# An antibody Fv against bacterial ribosomal protein bS6

The target is the bacterial small ribosomal subunit protein bS6: MANSKLYELVILFNPNAEEEKIDALMKRIHDLISKSSGELLKSDNWGKKRLAYTIDDLREAIYIYDEFRLPTSVVAEVDRILKISEIVIRHMIVKKPDVLQKAALSAEKEDNQSKEGETDSNEQVQ

The starting Fv, numbered sequentially along each chain: VH: QVQLQQSGTELVMPGASVKMSCKASGYDFKYNNMHWVKQRPGQGLEWIGSIFVESGRTSHNEKFKGKATLTVDESSSTAYMQLSSLTSEDSAVYFCSRQIRYYPGFLYWGQGTSVTVSS VL: DIVLTQSPAILSVSPGERVSFSCRASQNINDNLHWYQQRTNESPRLIIKYASELESGIPSRFSGSGSGTDFTLSINSVESEDIADYYCQQLNRGRMTFGGGTKLELK

Nothing here is measured experimentally; all structures and binding effects are computational predictions.

## The heavy-chain loops and the target strand

Round 1 makes H:S59->A in CDR-H2, and computed binding goes down sharply against the reference, meaning the best design so far. (H: and L: mark the binder's heavy and light chains; residues without a prefix belong to the target.) The serine only grazes G117 and E118, yet without its hydroxyl the Fv has no reliable predicted placement. Such faint contacts do not explain so large a loss.

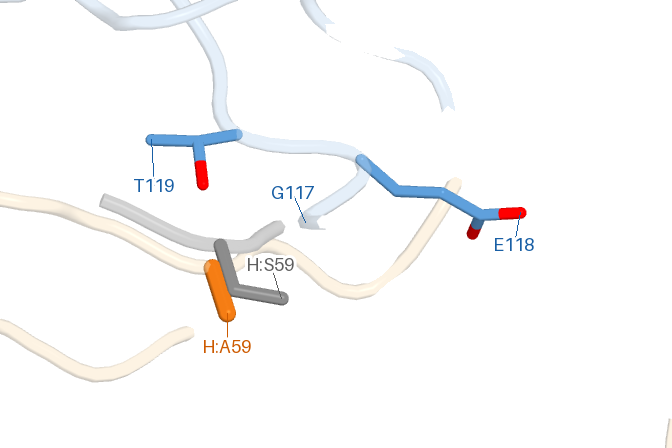
H:S59->A is overlaid on the reference pose near G117, E118 and T119, with the old side chain gray, the new one orange and target residues blue. Each close-up shows one of several predicted models, with close polar atoms joined by dashes; some don't hold up in repeat predictions, and the text doesn't count them.

Round 2, H:N32->D + H:E54->P, is predicted to be neutral, so the starting design remains the reference. Position H:32, in CDR-H1, makes no lasting contact as either residue. In CDR-H2, the glutamate lies against L40, whereas proline only brushes it. The pose shifts and H:R101 loses its packing against K27, at no evident net cost.

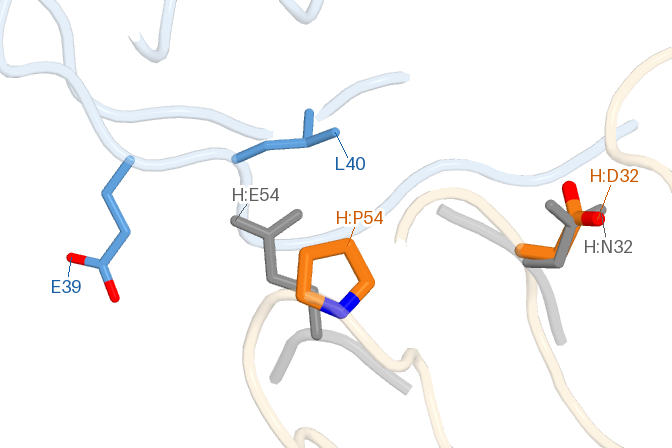
H:N32->D + H:E54->P is shown with E39 and L40.

Round 3 tries H:N33->H + H:T58->L, which is predicted to diminish binding greatly. In CDR-H1, H:N33 hydrogen-bonds to D44 and the backbone of S43, both in a target strand, while H:T58 in CDR-H2 merely skims D111, E118 and T119. The variant cannot be placed with confidence. Disturbing the asparagine's bonds is a plausible cause, but neither change is tested alone.

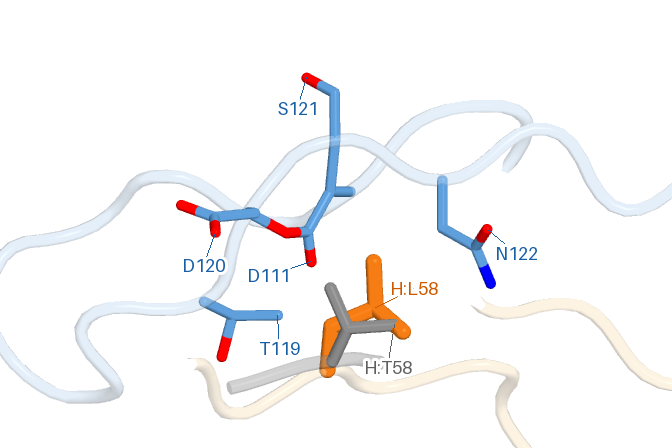
H:T58->L is overlaid on the reference pose near D111, T119 and D120.

With H:N33->T + H:E54->Y + H:S55->L + H:R101->D, the round 4 design is predicted to bind far more weakly. Besides replacing H:N33 and the glutamate beside L40, it alters H:S55, which hydrogen-bonds to the L41 backbone, and H:R101 in CDR-H3, which forms a salt bridge with D23 and rests against M26 and K27. No dependable pose emerges. An aspartate could repel D23, although any of the four changes may contribute.

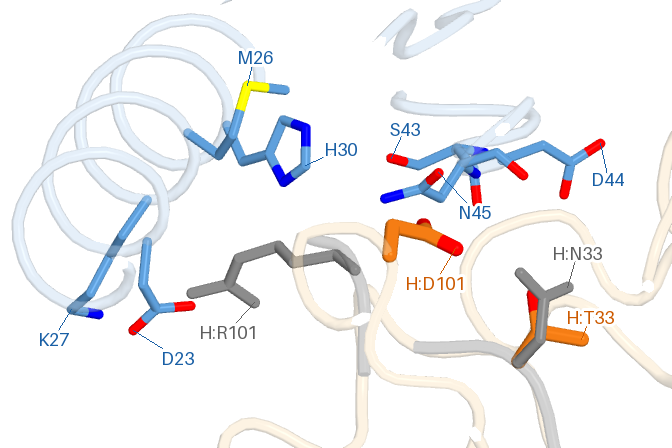
H:N33->T + H:R101->D is overlaid on the reference pose among D23, M26, K27, S43 and D44.

In round 5, H:E54->S is predicted to boost binding. The glutamate packs against L40; in the shifted pose, serine instead hydrogen-bonds to that residue's backbone. A short polar side chain probably suits this spot because it can satisfy an exposed backbone group without holding a charge beside a leucine. This design becomes the reference.

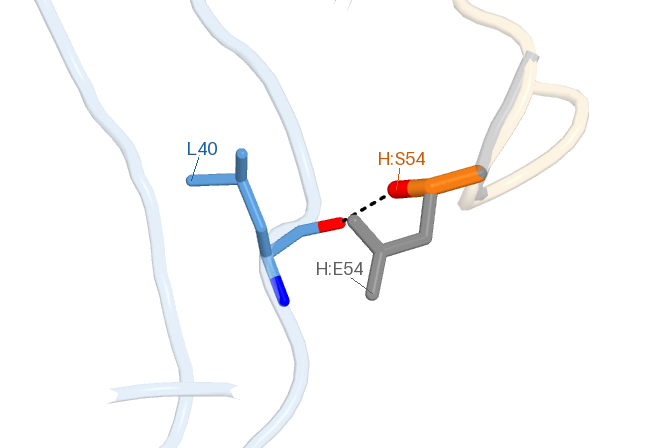
H:E54->S appears beside L40, with the old binder laid onto the new pose.

## CDR-L3 and the loops facing the target helix

Round 6 makes L:R95->T in CDR-L3, and computed binding goes down steeply. This arginine pairs with E118 in the starting design but has no stable partner in the current reference. The threonine variant nevertheless lacks a convincing pose, a result the contacts leave unexplained.

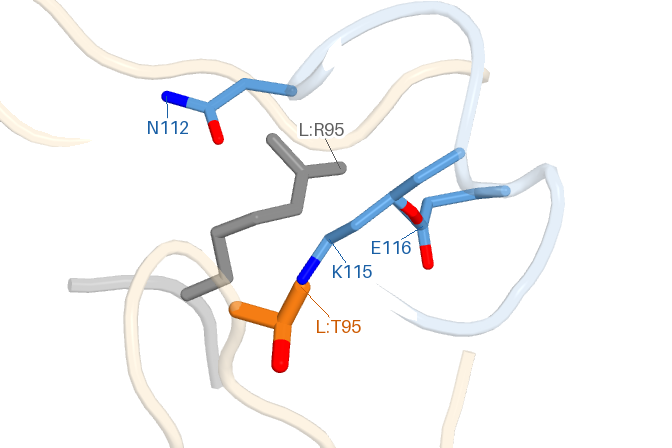
L:R95->T is overlaid on the reference pose near N112, K115 and E116.

Round 7, H:N33->G + H:F52->M + H:R101->Y + L:K49->D, is predicted to be strongly deleterious. In the reference, H:N33 bonds to S43 and D44, H:F52 covers the strand from L40 to S43, and H:R101 meets D23 and M26. The framework residue L:K49 forms a salt bridge with E19, so aspartate there would likely turn attraction into repulsion. With so much altered and no trustworthy pose, the loss cannot be assigned to one change.

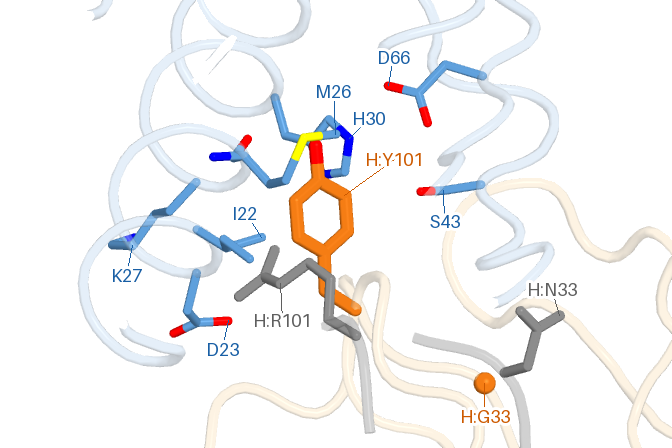
H:N33->G + H:R101->Y is overlaid on the reference pose among D23, M26, H30 and S43.

Round 8 tests H:Y102->F in CDR-H3, and the Fv is predicted to bind much more weakly. The tyrosine lies against the helix residues E19, I22 and D23, and its backbone hydrogen-bonds to N45. Phenylalanine could in principle do both, yet its placement is uncertain. The missing hydroxyl may matter in these acidic surroundings, though no specific bond demonstrates that.

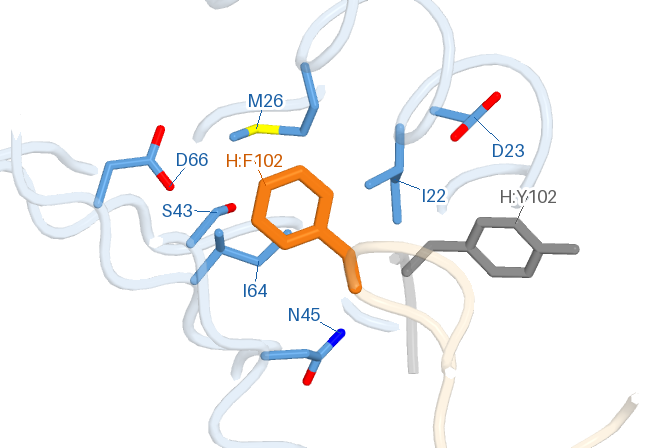
H:Y102->F is overlaid on the reference pose near I22, D23 and N45.

In round 9, L:N92->D in CDR-L3 is predicted to diminish binding. The asparagine just reaches the target's K49, and aspartate makes no persistent contact despite its complementary charge. As the pose shifts, the heavy chain loses the H:D28 salt bridge to K27, the H:S54 bond to L40 and the H:R101 packing against M26. The cost therefore seems to arise far from the change itself.

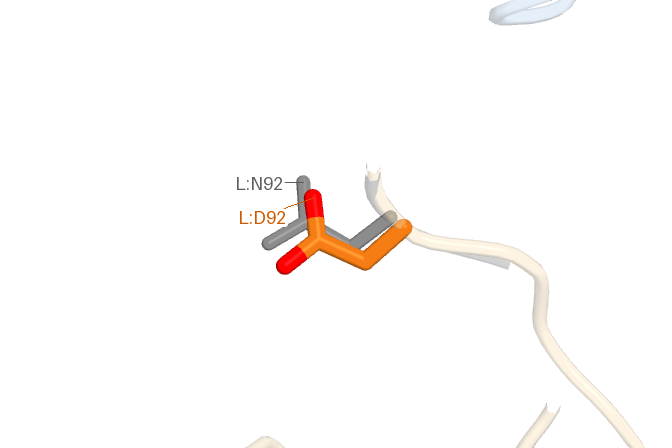
L:N92->D is shown with the old binder laid onto the new pose and no target residue close enough to draw.

Round 10 combines H:Y31->R + H:S54->T, and computed binding goes far down. H:Y31 in CDR-H1 sits against H30 and L40 and hydrogen-bonds to D31, while H:S54 holds the L40 backbone. The variant finds no credible pose. Arginine gives up the aromatic ring, and threonine's extra methyl group might crowd the strand, but the two effects cannot be separated.

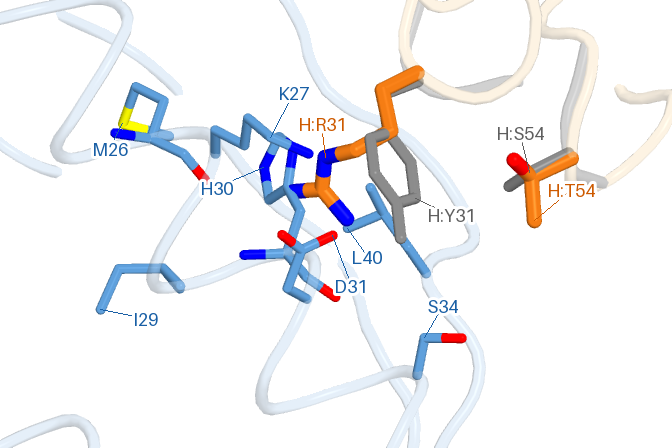
H:Y31->R + H:S54->T is overlaid on the reference pose near H30, D31, S34 and L40.

Round 11 makes H:R101->T, which is predicted to be beneficial. Arginine reaches the helix, pairing with D23 and touching M26. With threonine the pose shifts, and the residue nestles against S43, D44 and I64 while its backbone hydrogen-bonds to N45. A close fit against the strands apparently outweighs the salt bridge, perhaps because a long, charged side chain is costly to immobilize and strip of water. The change joins H:E54->S in the reference.

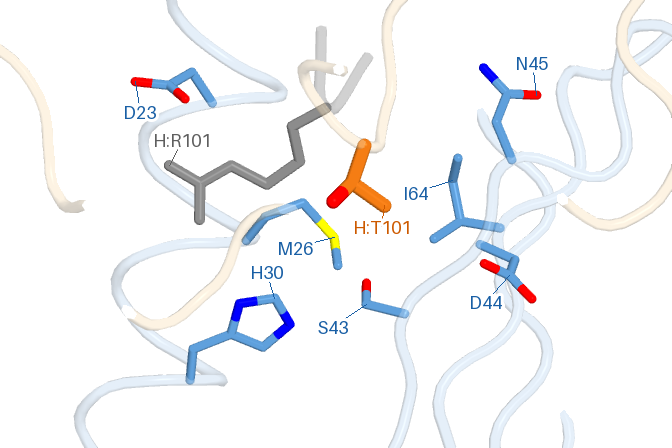
H:R101->T is shown with D23, M26, S43, D44, N45 and I64.

## Around K42, D44 and the helix

Round 12, H:R57->Y in CDR-H2, leaves computed binding about level. The pose shifts, and a salt bridge with E67 gives way to packing against K42 and E108. The two kinds of contact appear to be of similar worth, and the reference keeps its arginine.

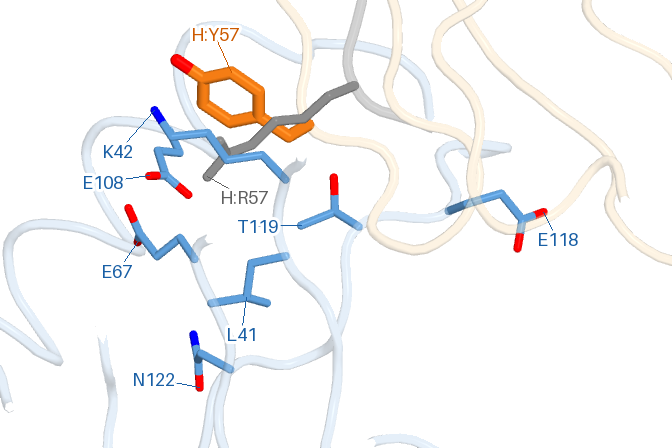
H:R57->Y is shown with K42, E67 and E108.

Round 13 brings H:N33->Y + H:R57->Y + H:Y102->S + L:D31->S, and the design is predicted to bind more tightly. H:Y33 trades the asparagine's bond to the S43 backbone for packing and a hydrogen bond with D44, and H:Y57 leaves E67 to lie against K42. H:S102 gives up E19 but keeps I22, D23 and the backbone bond to N45, and adds a hydrogen bond to D23. In CDR-L1, L:S31 removes a negative charge near E60 and lightly touches K48.

In the shifted pose, H:T101 also bonds to S43, while L:R93 comes near the like-charged K49. All four changes are carried forward. H:R57->Y was neutral alone, which suggests that the gain involves the others, though none is isolated. Read alongside round 8, the result hints that a hydroxyl matters more than a ring at H:102.

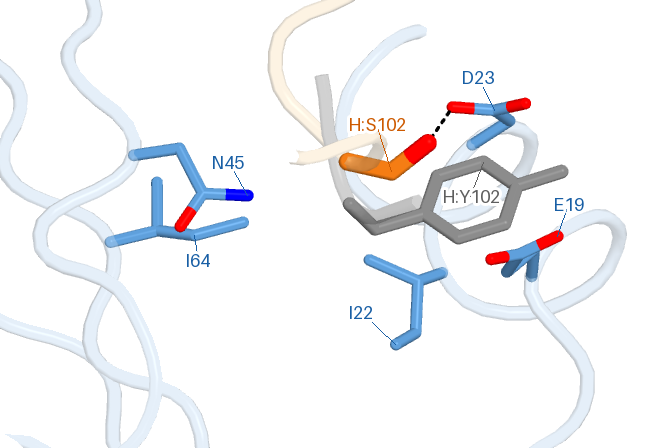
H:Y102->S is shown with E19, I22, D23 and N45.

## Both chains along the stretch from L40 to R50

In round 14, L:N30->Y + L:Y50->Q is predicted to diminish binding severely. In CDR-L1, the new tyrosine packs against K49 and R50, where asparagine only skimmed K48 and K49. In CDR-L2, however, L:Y50 lay against K48 and I62, and glutamine hardly reaches K48. The pose moves, adding a bond from H:K30 to S34 but separating L:R93 from W46. Aromatic rings make good surfaces for a lysine's hydrocarbon stem, so losing L:Y50 is a reasonable, unproven explanation.

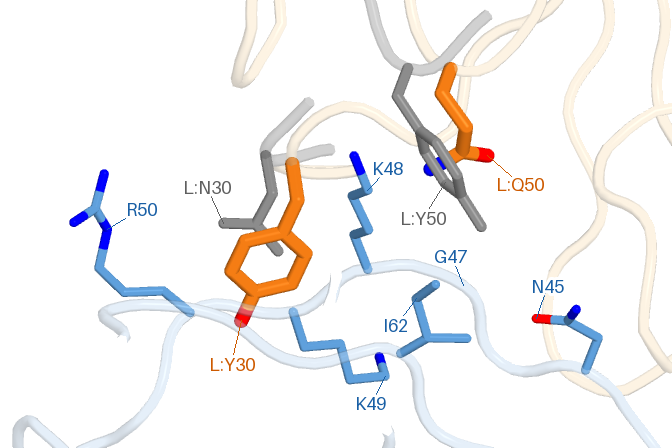
L:N30->Y + L:Y50->Q is shown with K48, K49, R50 and I62.

Round 15, H:Y31->S + H:S54->Q + H:S55->L + H:G56->H, is predicted to be highly deleterious. It removes the ring that rests on H30 and L40, along with both serines that bond to the backbone of L40 and L41. H:G56 has no regular partner, though glycine may help the loop turn. No reliable pose results, plausibly because several neighboring supports go at once.

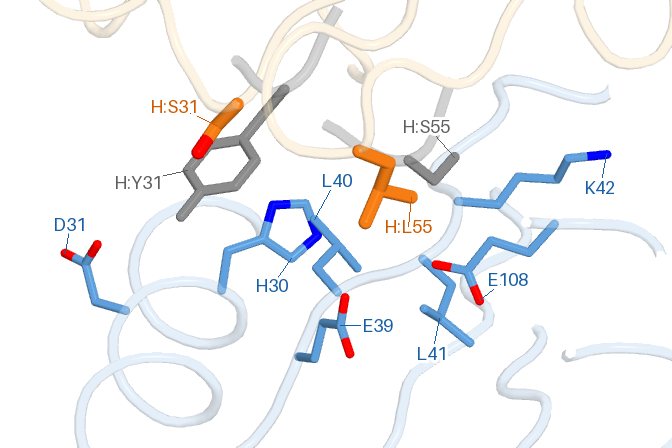
H:Y31->S + H:S55->L is shown with H30, D31, L40 and L41.

Round 16 makes H:V53->P + H:P104->Q, and computed binding goes up. Position H:53 in CDR-H2 has no lasting contact before or after. In CDR-H3, proline only brushes N45, whereas glutamine hydrogen-bonds to its backbone and packs against N45 and G47. As the pose adjusts, H:Y31 gains bonds to D31 and the H30 backbone, and H:T101 exchanges S43 and I64 for M26. Glutamine offers the more direct explanation, but the new proline may help by shaping its loop. Both changes are kept.

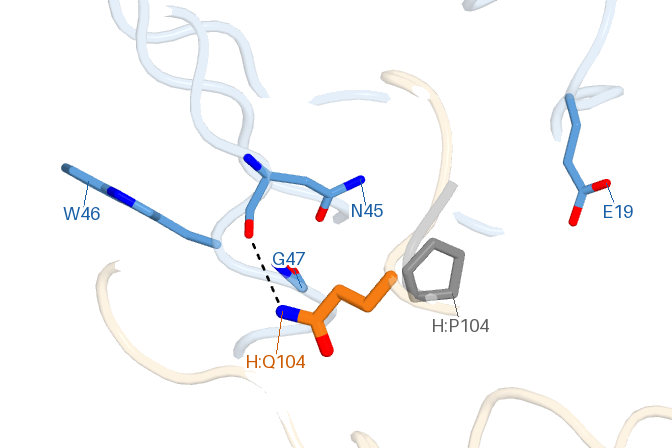
H:P104->Q is shown with N45, W46 and G47.

## The whole interface

The round 16 design is the best overall and is predicted to bind far more tightly than the start. It carries H:N33->Y + H:V53->P + H:E54->S + H:R57->Y + H:R101->T + H:Y102->S + H:P104->Q + L:D31->S.

Its sequence is: VH: QVQLQQSGTELVMPGASVKMSCKASGYDFKYNYMHWVKQRPGQGLEWIGSIFPSSGYTSHNEKFKGKATLTVDESSSTAYMQLSSLTSEDSAVYFCSRQITSYQGFLYWGQGTSVTVSS VL: DIVLTQSPAILSVSPGERVSFSCRASQNINSNLHWYQQRTNESPRLIIKYASELESGIPSRFSGSGSGTDFTLSINSVESEDIADYYCQQLNRGRMTFGGGTKLELK

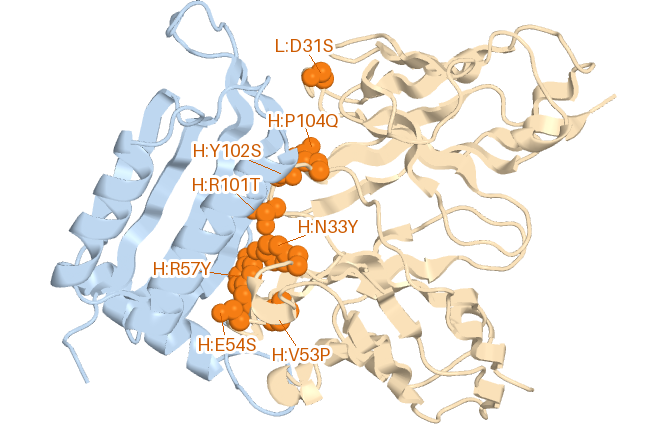
The final complex shows the target in pale blue, the binder in pale orange and the side chains that differ from the start as orange spheres.

The predictions favor a binder that follows the target's exposed strand backbone with neutral polar side chains: H:S54 and H:S55 at L40 and L41, H:Q104 at N45, and L:N30 and L:N32 at K48. Aromatic residues supply the surrounding packing, with H:Y31 on H30 and L40, H:F52 along L40 to S43, H:Y33 on D44 and L:Y50 on K48. Between strand and helix, small hydroxyl-bearing residues are favored at H:101 and H:102, whose backbones both bond to N45. Salt bridges from H:D28 to K27, L:K49 to E19 and L:E53 to K48 complete the modelled interface. Only H:S54 and H:T101 are shown to help as single changes.

The predictions disfavor phenylalanine at H:102, aspartate at L:92, and combinations that strip away the aromatic contacts at H:31, H:52 or L:50 or put bulkier residues in place of the strand-binding serines. They also argue against treating lightly engaged positions as free to vary, since H:S59->A and L:R95->T each greatly diminish computed binding.